The binder covers a mixed surface on a PIN domain-containing protein from Psychrobacter: helices bearing leucine, isoleucine and valine, the strands beside them, and several acidic loops. It is a 72-residue minibinder that meets this surface with a long N-terminal loop and two helices.

Target sequence: MDTEIAKLLDSNFLTYLLEGKNIDENDSDLIQRLTDLLALVNDDNVELVITPLLRYEFLRKFGWQHENEDFNKFRAAVEEFTWLDISKDVTDLATNLYRLDKYEADSKGIPKNLEKRKFDVFHFATAKINGIELLSNDKHIDQMEGLYERYQAL

Starting binder: GPKLNRPNGMPNNKTPVMQKAIVESLKDKQELVKSVLKKDGPNPKLEQPLKELKEMEEKLKKQIKELEEAAQ

Co-folded model of the target and the binder:
């Protein structure tokens, strides 16, 4: 019996849950999204999970200062998270999704900062291979789902 | 389902560590909003979010207490 449903965090959601320093007081969508995320934190049937890549993506922003208290605090918090290993299947899917995304952008002559998206494609691939939901904003999810559908149609 | 690696041998929702980190985040968010209200004066667009953040904090503190009591 396993009634818990795993849901994968992205870096922005982990940041929004754990860091208090950058809330935009004029962004009502962020408050509603925080409310929705806290409902999931409190849901006994849901388990929020991360990956080693997400951990790296989240923690690498903290500076190398002597006894960086923020780094120590957030590392301790993420050390307790349930995680998914990065598999070859995830890596293969992420690789092809990134390659297709870049090809489509280049073909349309649209400049696109795909280096910022390399982590997002990997997180999306992780969720797809493991059959779980990736928690991210709806616009980002819609874009990645569209990319995936185009990939599958080839 | 997916192969889950659990550091504590139990699901995240059975330990309070994540929830405690979130409570600290909620306190920091409230302090940011309070500081803007103190500087700029009353603003209903900020007062409602401040109230919601406080309610979220209080609810989560209650759940932390329940998790700690269940663990003992």
């Amino acid at each position: 019996m396993d009634t818990e449903i795993a849901k994968l965090l992205d870096s922005n959601f982990l940041t929004y849950l754990l860091e208090g320093k950058n809330i935009d007081e004029n962004d009502s969508d962020l408050i509603q999204r925080l409310t929705d995320l806290l409902a999931l934190v409190n849901d006994d049937n849901v388990e929020l999970v991360i990956t080693p890549l997400l951990r790296y993506e989240f923690l690498r922003k903290f500076g190398w200062q002597h006894e960086n208290e923020d780094f120590n605090k957030f590392r301790a918090a993420v050390e307790e998270f349930t995680w998914l290993d990065i598999s070859k299947d995830v890596t293969d899917l992420a690789t092809n999704l990134y390659r297709l995304d870049k090809y489509e952008a280049d073909s349309k002559g649209i400049p696109k900062n795909l280096e910022k998206r390399k982590f997002d494609v990997f997180h999306f691939a992780t969720a797809k291979i493991n059959g779980i939901e990736l928690l991210s904003n709806d616009k980002h999810i819609d874009q990645m789902e569209g990319l995936y559908e185009r990939y599958q149609a080839l | 389902g997916p192969k889950l690696n659990r550091p504590n041998g139990m699901p995240n929702n059975k330990t309070p560590v994540m929830q405690k980190a979130i409570v600290e985040s909620l306190k920091d968010k409230q302090e940011l909003v309070k500081s803007v209200l103190k500087k700029d004066g009353p603003n209903p667009k900020l007062e409602q979010p401040l109230k919601e953040l406080k309610e979220m904090e209080e609810k989560l503190k209650k759940q932390i207490k329940e998790l700690e009591e269940a663990a003992q």

Nothing here is measured; all structures and effects on binding are predictions. Each candidate is built on and compared with the baseline, the best design so far.

## Candidate 1: N12G/M56L

With N12G/M56L, predicted binding goes up, and both substitutions enter the baseline. In the binder's loop, Asn12 hydrogen-bonds to target Leu48 and Thr82 and rests against Phe81. Glycine keeps only a backbone hydrogen bond to Thr82, but binder Asn13 takes over the bond to the Leu48 backbone, and binder Thr15 reaches target Glu80.

In the second helix, Met56 touches target Leu34, Thr35 and Leu38, while leucine keeps just Leu38. Glycine may let the loop settle more comfortably, but the substitutions arrive together, so neither can take the credit.

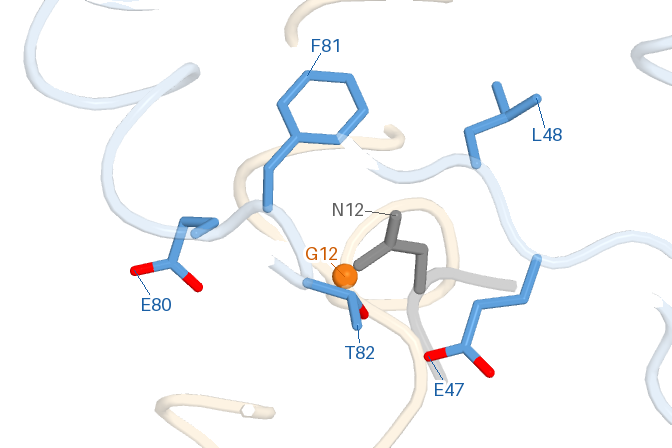
N12G beside target Leu48, Phe81 and Thr82, with the old side chain in gray, the new in orange and target residues in blue. Here and below, any dashes link polar atoms that lie close in one sampled model; only those that persist from model to model count as bonds in the text.

## Candidate 2: P49V

The sequence containing P49V is predicted to bind more tightly and becomes the baseline. Proline, in the binder's second helix, touches target Ile31. Valine lies against target Leu34 instead, while binder Lys45 picks up Ile31. Proline lacks the amide hydrogen that helical hydrogen bonding needs, so the gain may reflect a more regular helix as well as the new packing.

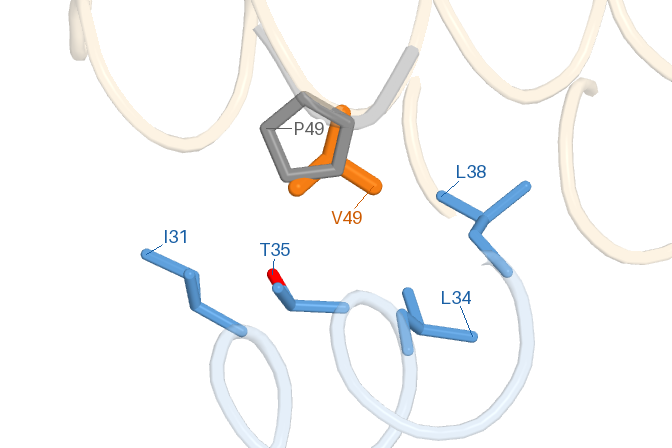
P49V near target Ile31, Leu34, Thr35 and Leu38.

## Candidate 3: P7R/Q63H

Basically, P7R/Q63H moves predicted binding neither way, and the baseline stands. In the loop, Pro7 lies against target Glu80, Phe81 and Trp83. Arginine adds a salt bridge to Glu80 but gives up the aromatic contacts. In the second helix, Gln63 only grazes target Asp44, and histidine finds no lasting partner. The changes may offset one another, or each may matter little.

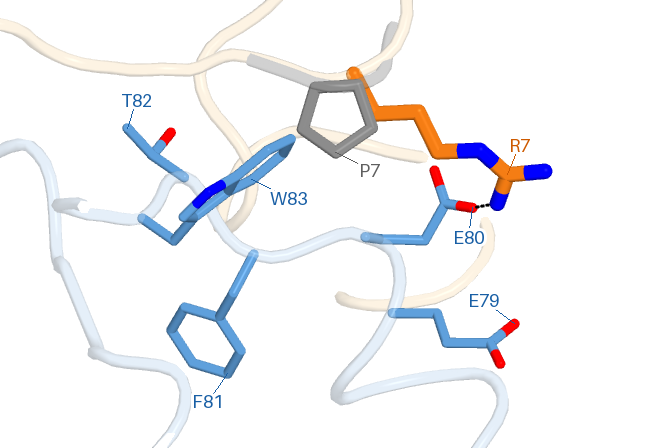
P7R near target Glu80, Phe81 and Trp83.

## Candidate 4: K3I

K3I is expected to leave binding as it is and is not kept. Lysine and isoleucine alike only brush target Trp83 and Leu84 from this loop position, so the added hydrophobic surface probably has little to bury itself against.

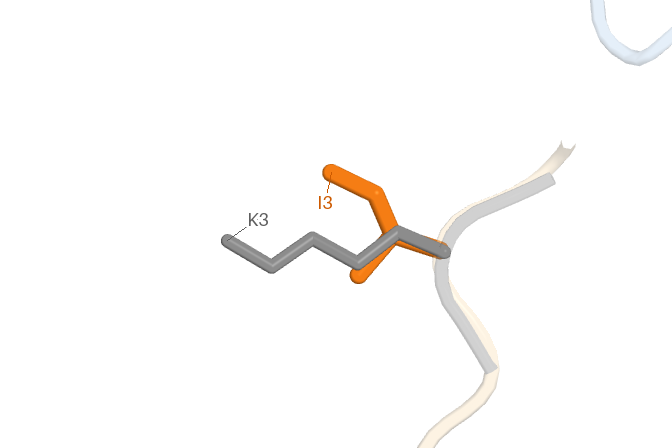
K3I, with no target residue close enough to be drawn.

## Candidate 5: P7K

My read on the P7K prediction is that there is probably no real difference, so proline stays. Like arginine, lysine trades the loop's contacts with target Phe81 and Trp83 for a salt bridge to Glu80. Pairing charges costs them some hydration, which may explain why the bridge brings no net benefit.

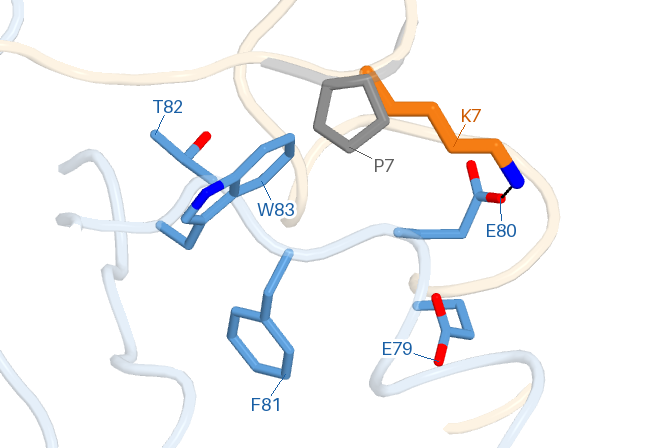
P7K beside target Glu80, Phe81 and Trp83.

## Candidate 6: D28R

For the D28R variant, computed affinity holds steady, and the baseline is unchanged. Either residue sits on the first helix against target Gly20. Reversing the charge creates no salt bridge, which suggests that this contact is largely indifferent to charge.

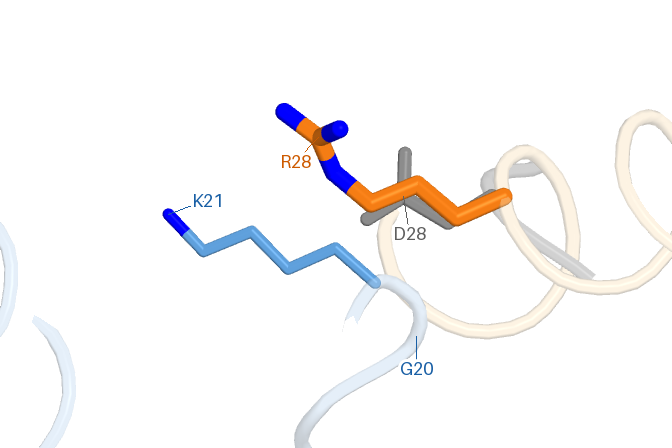
D28R next to target Gly20 and Lys21.

## Candidate 7: L53H

With L53H, predicted binding drops sharply, so leucine stays. From the second helix, Leu53 meets target Leu38. Histidine touches both Leu34 and Leu38, but touching more need not mean fitting better. It puts a polar ring against aliphatic side chains, where its nitrogens probably lose water without finding hydrogen-bond partners.

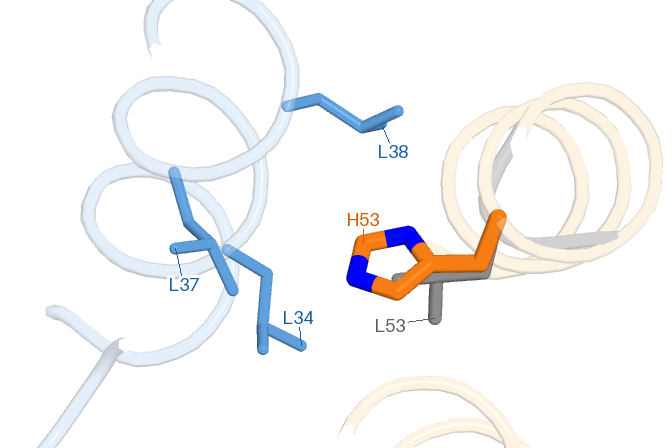
L53H facing target Leu34, Leu37 and Leu38.

## Candidate 8: M10V

The sequence containing M10V binds about as tightly in the model and is set aside. This loop residue hardly reaches target Thr82 as either methionine or valine, so shortening it seems to cost the interface little.

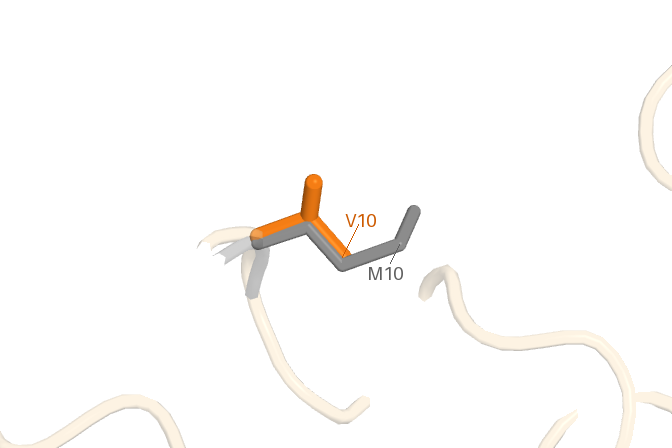
M10V, with no target residue near enough to show.

## Candidate 9: K59R

In essence, K59R leaves modelled binding where it is, and lysine remains. Both side chains extend from the second helix to hydrogen-bond with target Asn42 and form a salt bridge with Asp44. Either long, positive residue apparently does the job.

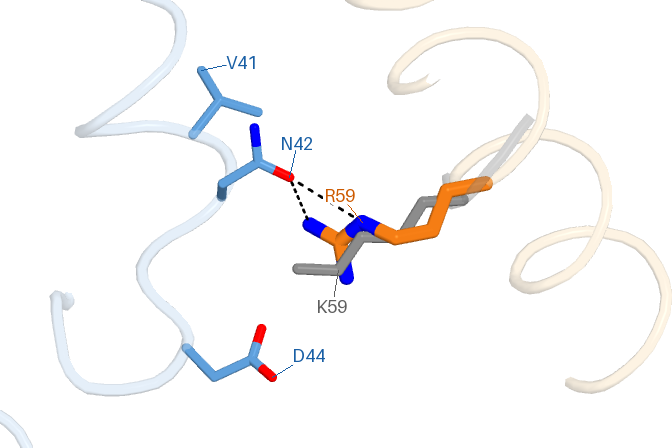
K59R near target Val41, Asn42 and Asp44.

## Candidate 10: P7G

P7G is expected to make little difference to binding and is not adopted. Glycine loses proline's packing against target Glu80, Phe81 and Trp83, retaining only a glancing contact with the tryptophan, while binder Thr15 comes against Glu80. Together with the arginine and lysine results, this suggests that the loop does not depend on the side chain at position 7.

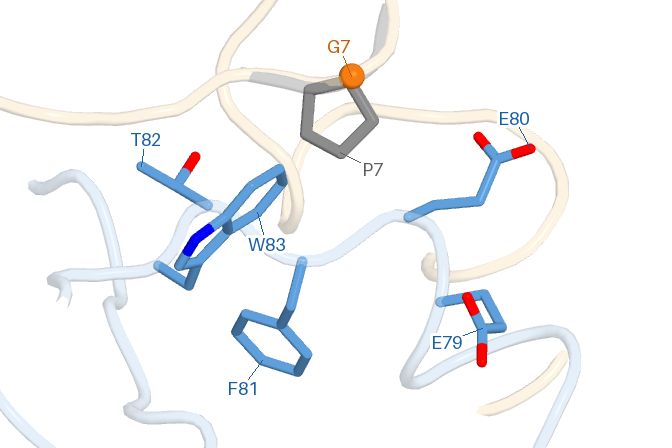
P7G alongside target Glu80, Phe81 and Trp83.

## Candidate 11: N5L

I read N5L as probably no real change in predicted affinity, so asparagine stays. Leucine cannot make the side-chain hydrogen bond from this loop position to the backbone of target Trp83. It does preserve the packing and the main-chain hydrogen bond with that residue, which may be what counts here.

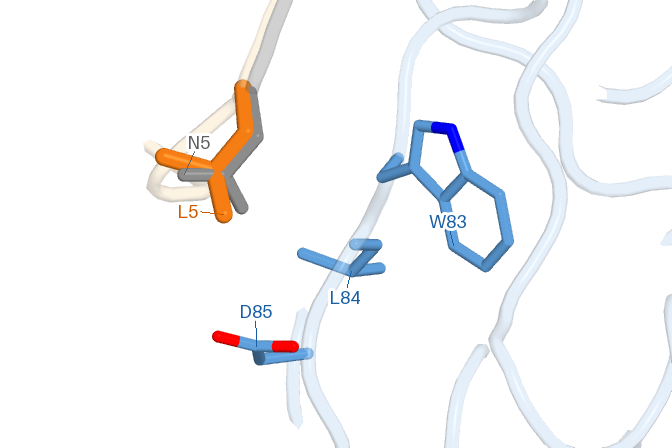
N5L beside target Trp83, Leu84 and Asp85.

## Candidate 12: L4F

For the L4F variant, modelled affinity stays level, and the baseline keeps leucine. Either side chain reaches from the loop to target Ala6, Val49, Thr82 and Leu84. This mostly hydrophobic patch seems to accommodate a ring without rewarding the extra bulk.

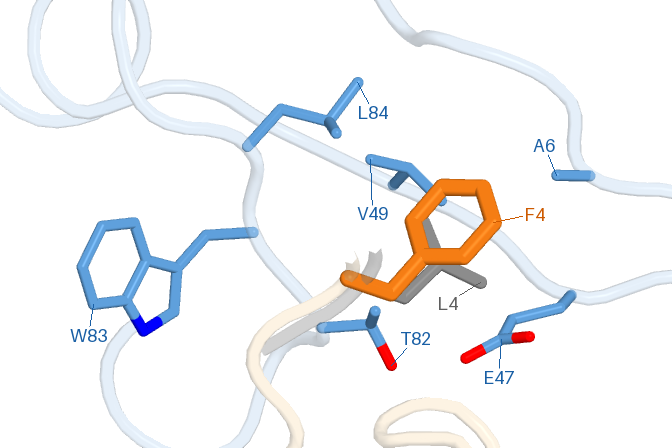
L4F among target Ala6, Val49, Thr82 and Leu84.

## Candidate 13: M18V

With M18V, predicted binding rises, and valine joins the baseline. Met18, in the first helix, contacts target Ala77 and Phe81. Valine keeps both and adds Glu80, while binder Pro11 comes against target Glu4. A compact side chain may seat more closely here, and it has less flexibility to lose on binding.

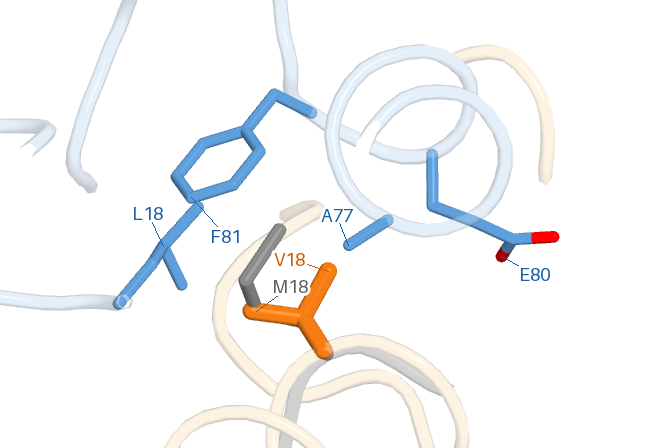
M18V near target Ala77, Glu80 and Phe81.

## Candidate 14: L56F

The sequence containing L56F is predicted to bind more loosely and is dropped. In the current baseline, Leu56 on the second helix touches target Leu38, Val41 and Asn42. Phenylalanine loses Val41, binder Asn13 loses its contacts with target Val46 and Glu47, and binder Val18 leaves target Glu80. The ring probably fits poorly enough to shift other parts of the interface.

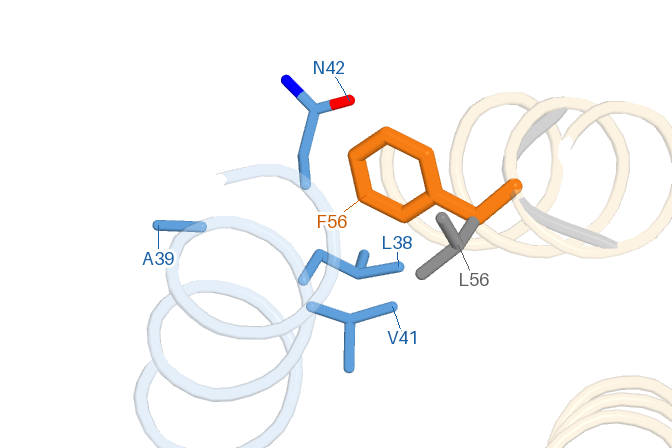
L56F facing target Leu38, Val41 and Asn42.

## Candidate 15: K29V

Put simply, K29V pushes predicted binding far downward, so lysine is retained. Reaching from the first helix, Lys29 lays its hydrocarbon stem against target Ile23, Leu34 and Leu37 and hydrogen-bonds to the backbones of Tyr16 and Glu19. Valine merely touches target Tyr16 and Gly20. It has neither the reach nor the amino group, which likely explains the loss, and new contacts in the binder's loop do not compensate.

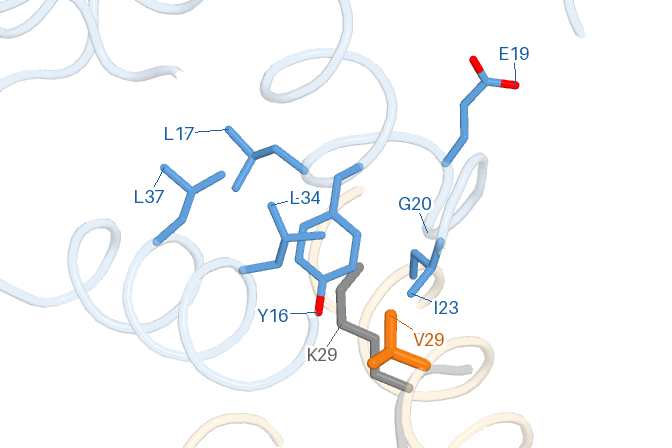
K29V among target Tyr16, Glu19, Gly20, Ile23, Leu34 and Leu37.

## Candidate 16: V49I

V49I is expected to leave binding much the same, and valine remains. Isoleucine keeps the second helix's contact with target Leu34 and also reaches Ile31. That this brings no clear benefit fits the idea that replacing proline matters more than enlarging the contact.

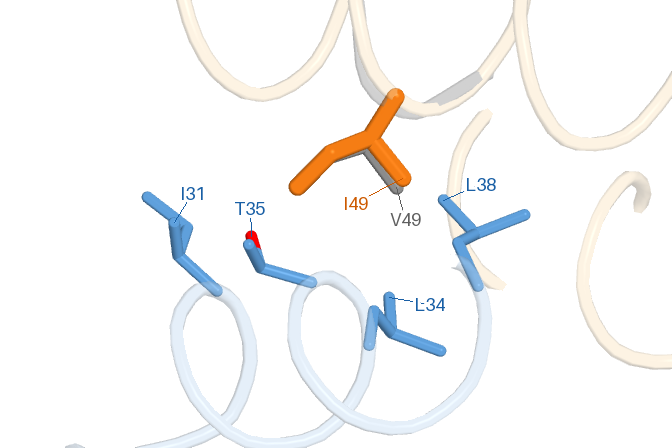
V49I beside target Ile31 and Leu34.

## Candidate 17: V36K

My reading of V36K is probably no real shift in computed affinity, and it is not carried forward. Val36, on the first helix, rests against target Glu25. Lysine hydrogen-bonds to that residue's backbone and touches target Leu30. Meanwhile, binder Lys29 and Lys39 lose hydrogen bonds to target Glu19 and Asn26, respectively, so gains and losses may cancel.

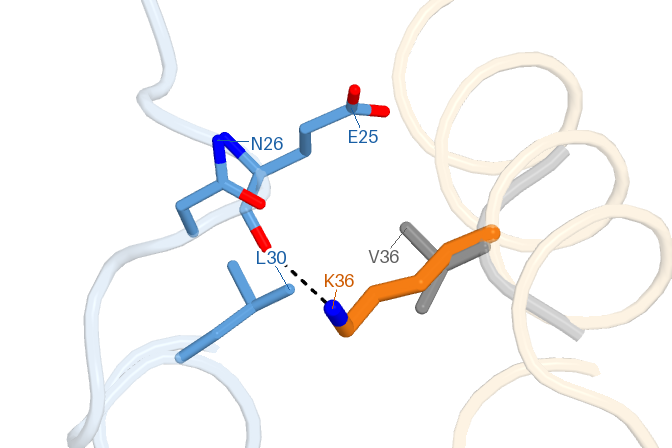
V36K near target Glu25, Asn26 and Leu30.

## What the target wants

The best design carries N12G/M18V/P49V/M56L. It is predicted to bind far better than the start, with a confidently modelled interface.

Final binder: GPKLNRPNGMPGNKTPVVQKAIVESLKDKQELVKSVLKKDGPNPKLEQVLKELKELEEKLKKQIKELEEAAQ

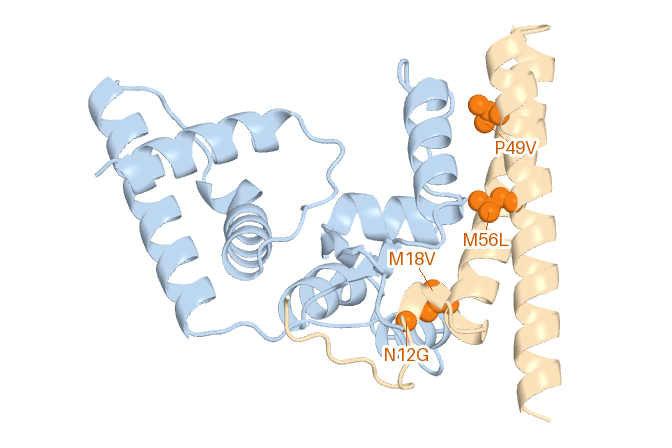
The final complex, with the target in pale blue, the binder in pale orange and the side chains that differ from the start as orange spheres.

The predictions favor aliphatic side chains along the target helix that carries Leu34, Leu38 and Val41: valine or isoleucine at binder position 49, and leucine at 53 and 56. On the binder's first helix, they favor a compact valine at 18 and lysine at 29, which combines hydrophobic packing with hydrogen bonds to the target backbone. Lysine and arginine serve equally at 59, opposite target Asp44.

The binder's loop holds on through a hydrophobic residue at 4 and hydrogen bonds at 5, 12 and 13, although Gly12 is supported only in combination with Leu56. Binder positions 3, 7, 10, 28 and 36 tolerate the substitutions tried without predicted gain. The choices to avoid, on this computed evidence, are proline at 49, an aromatic ring at 56 and, above all, a polar ring at 53 or a short nonpolar side chain at 29.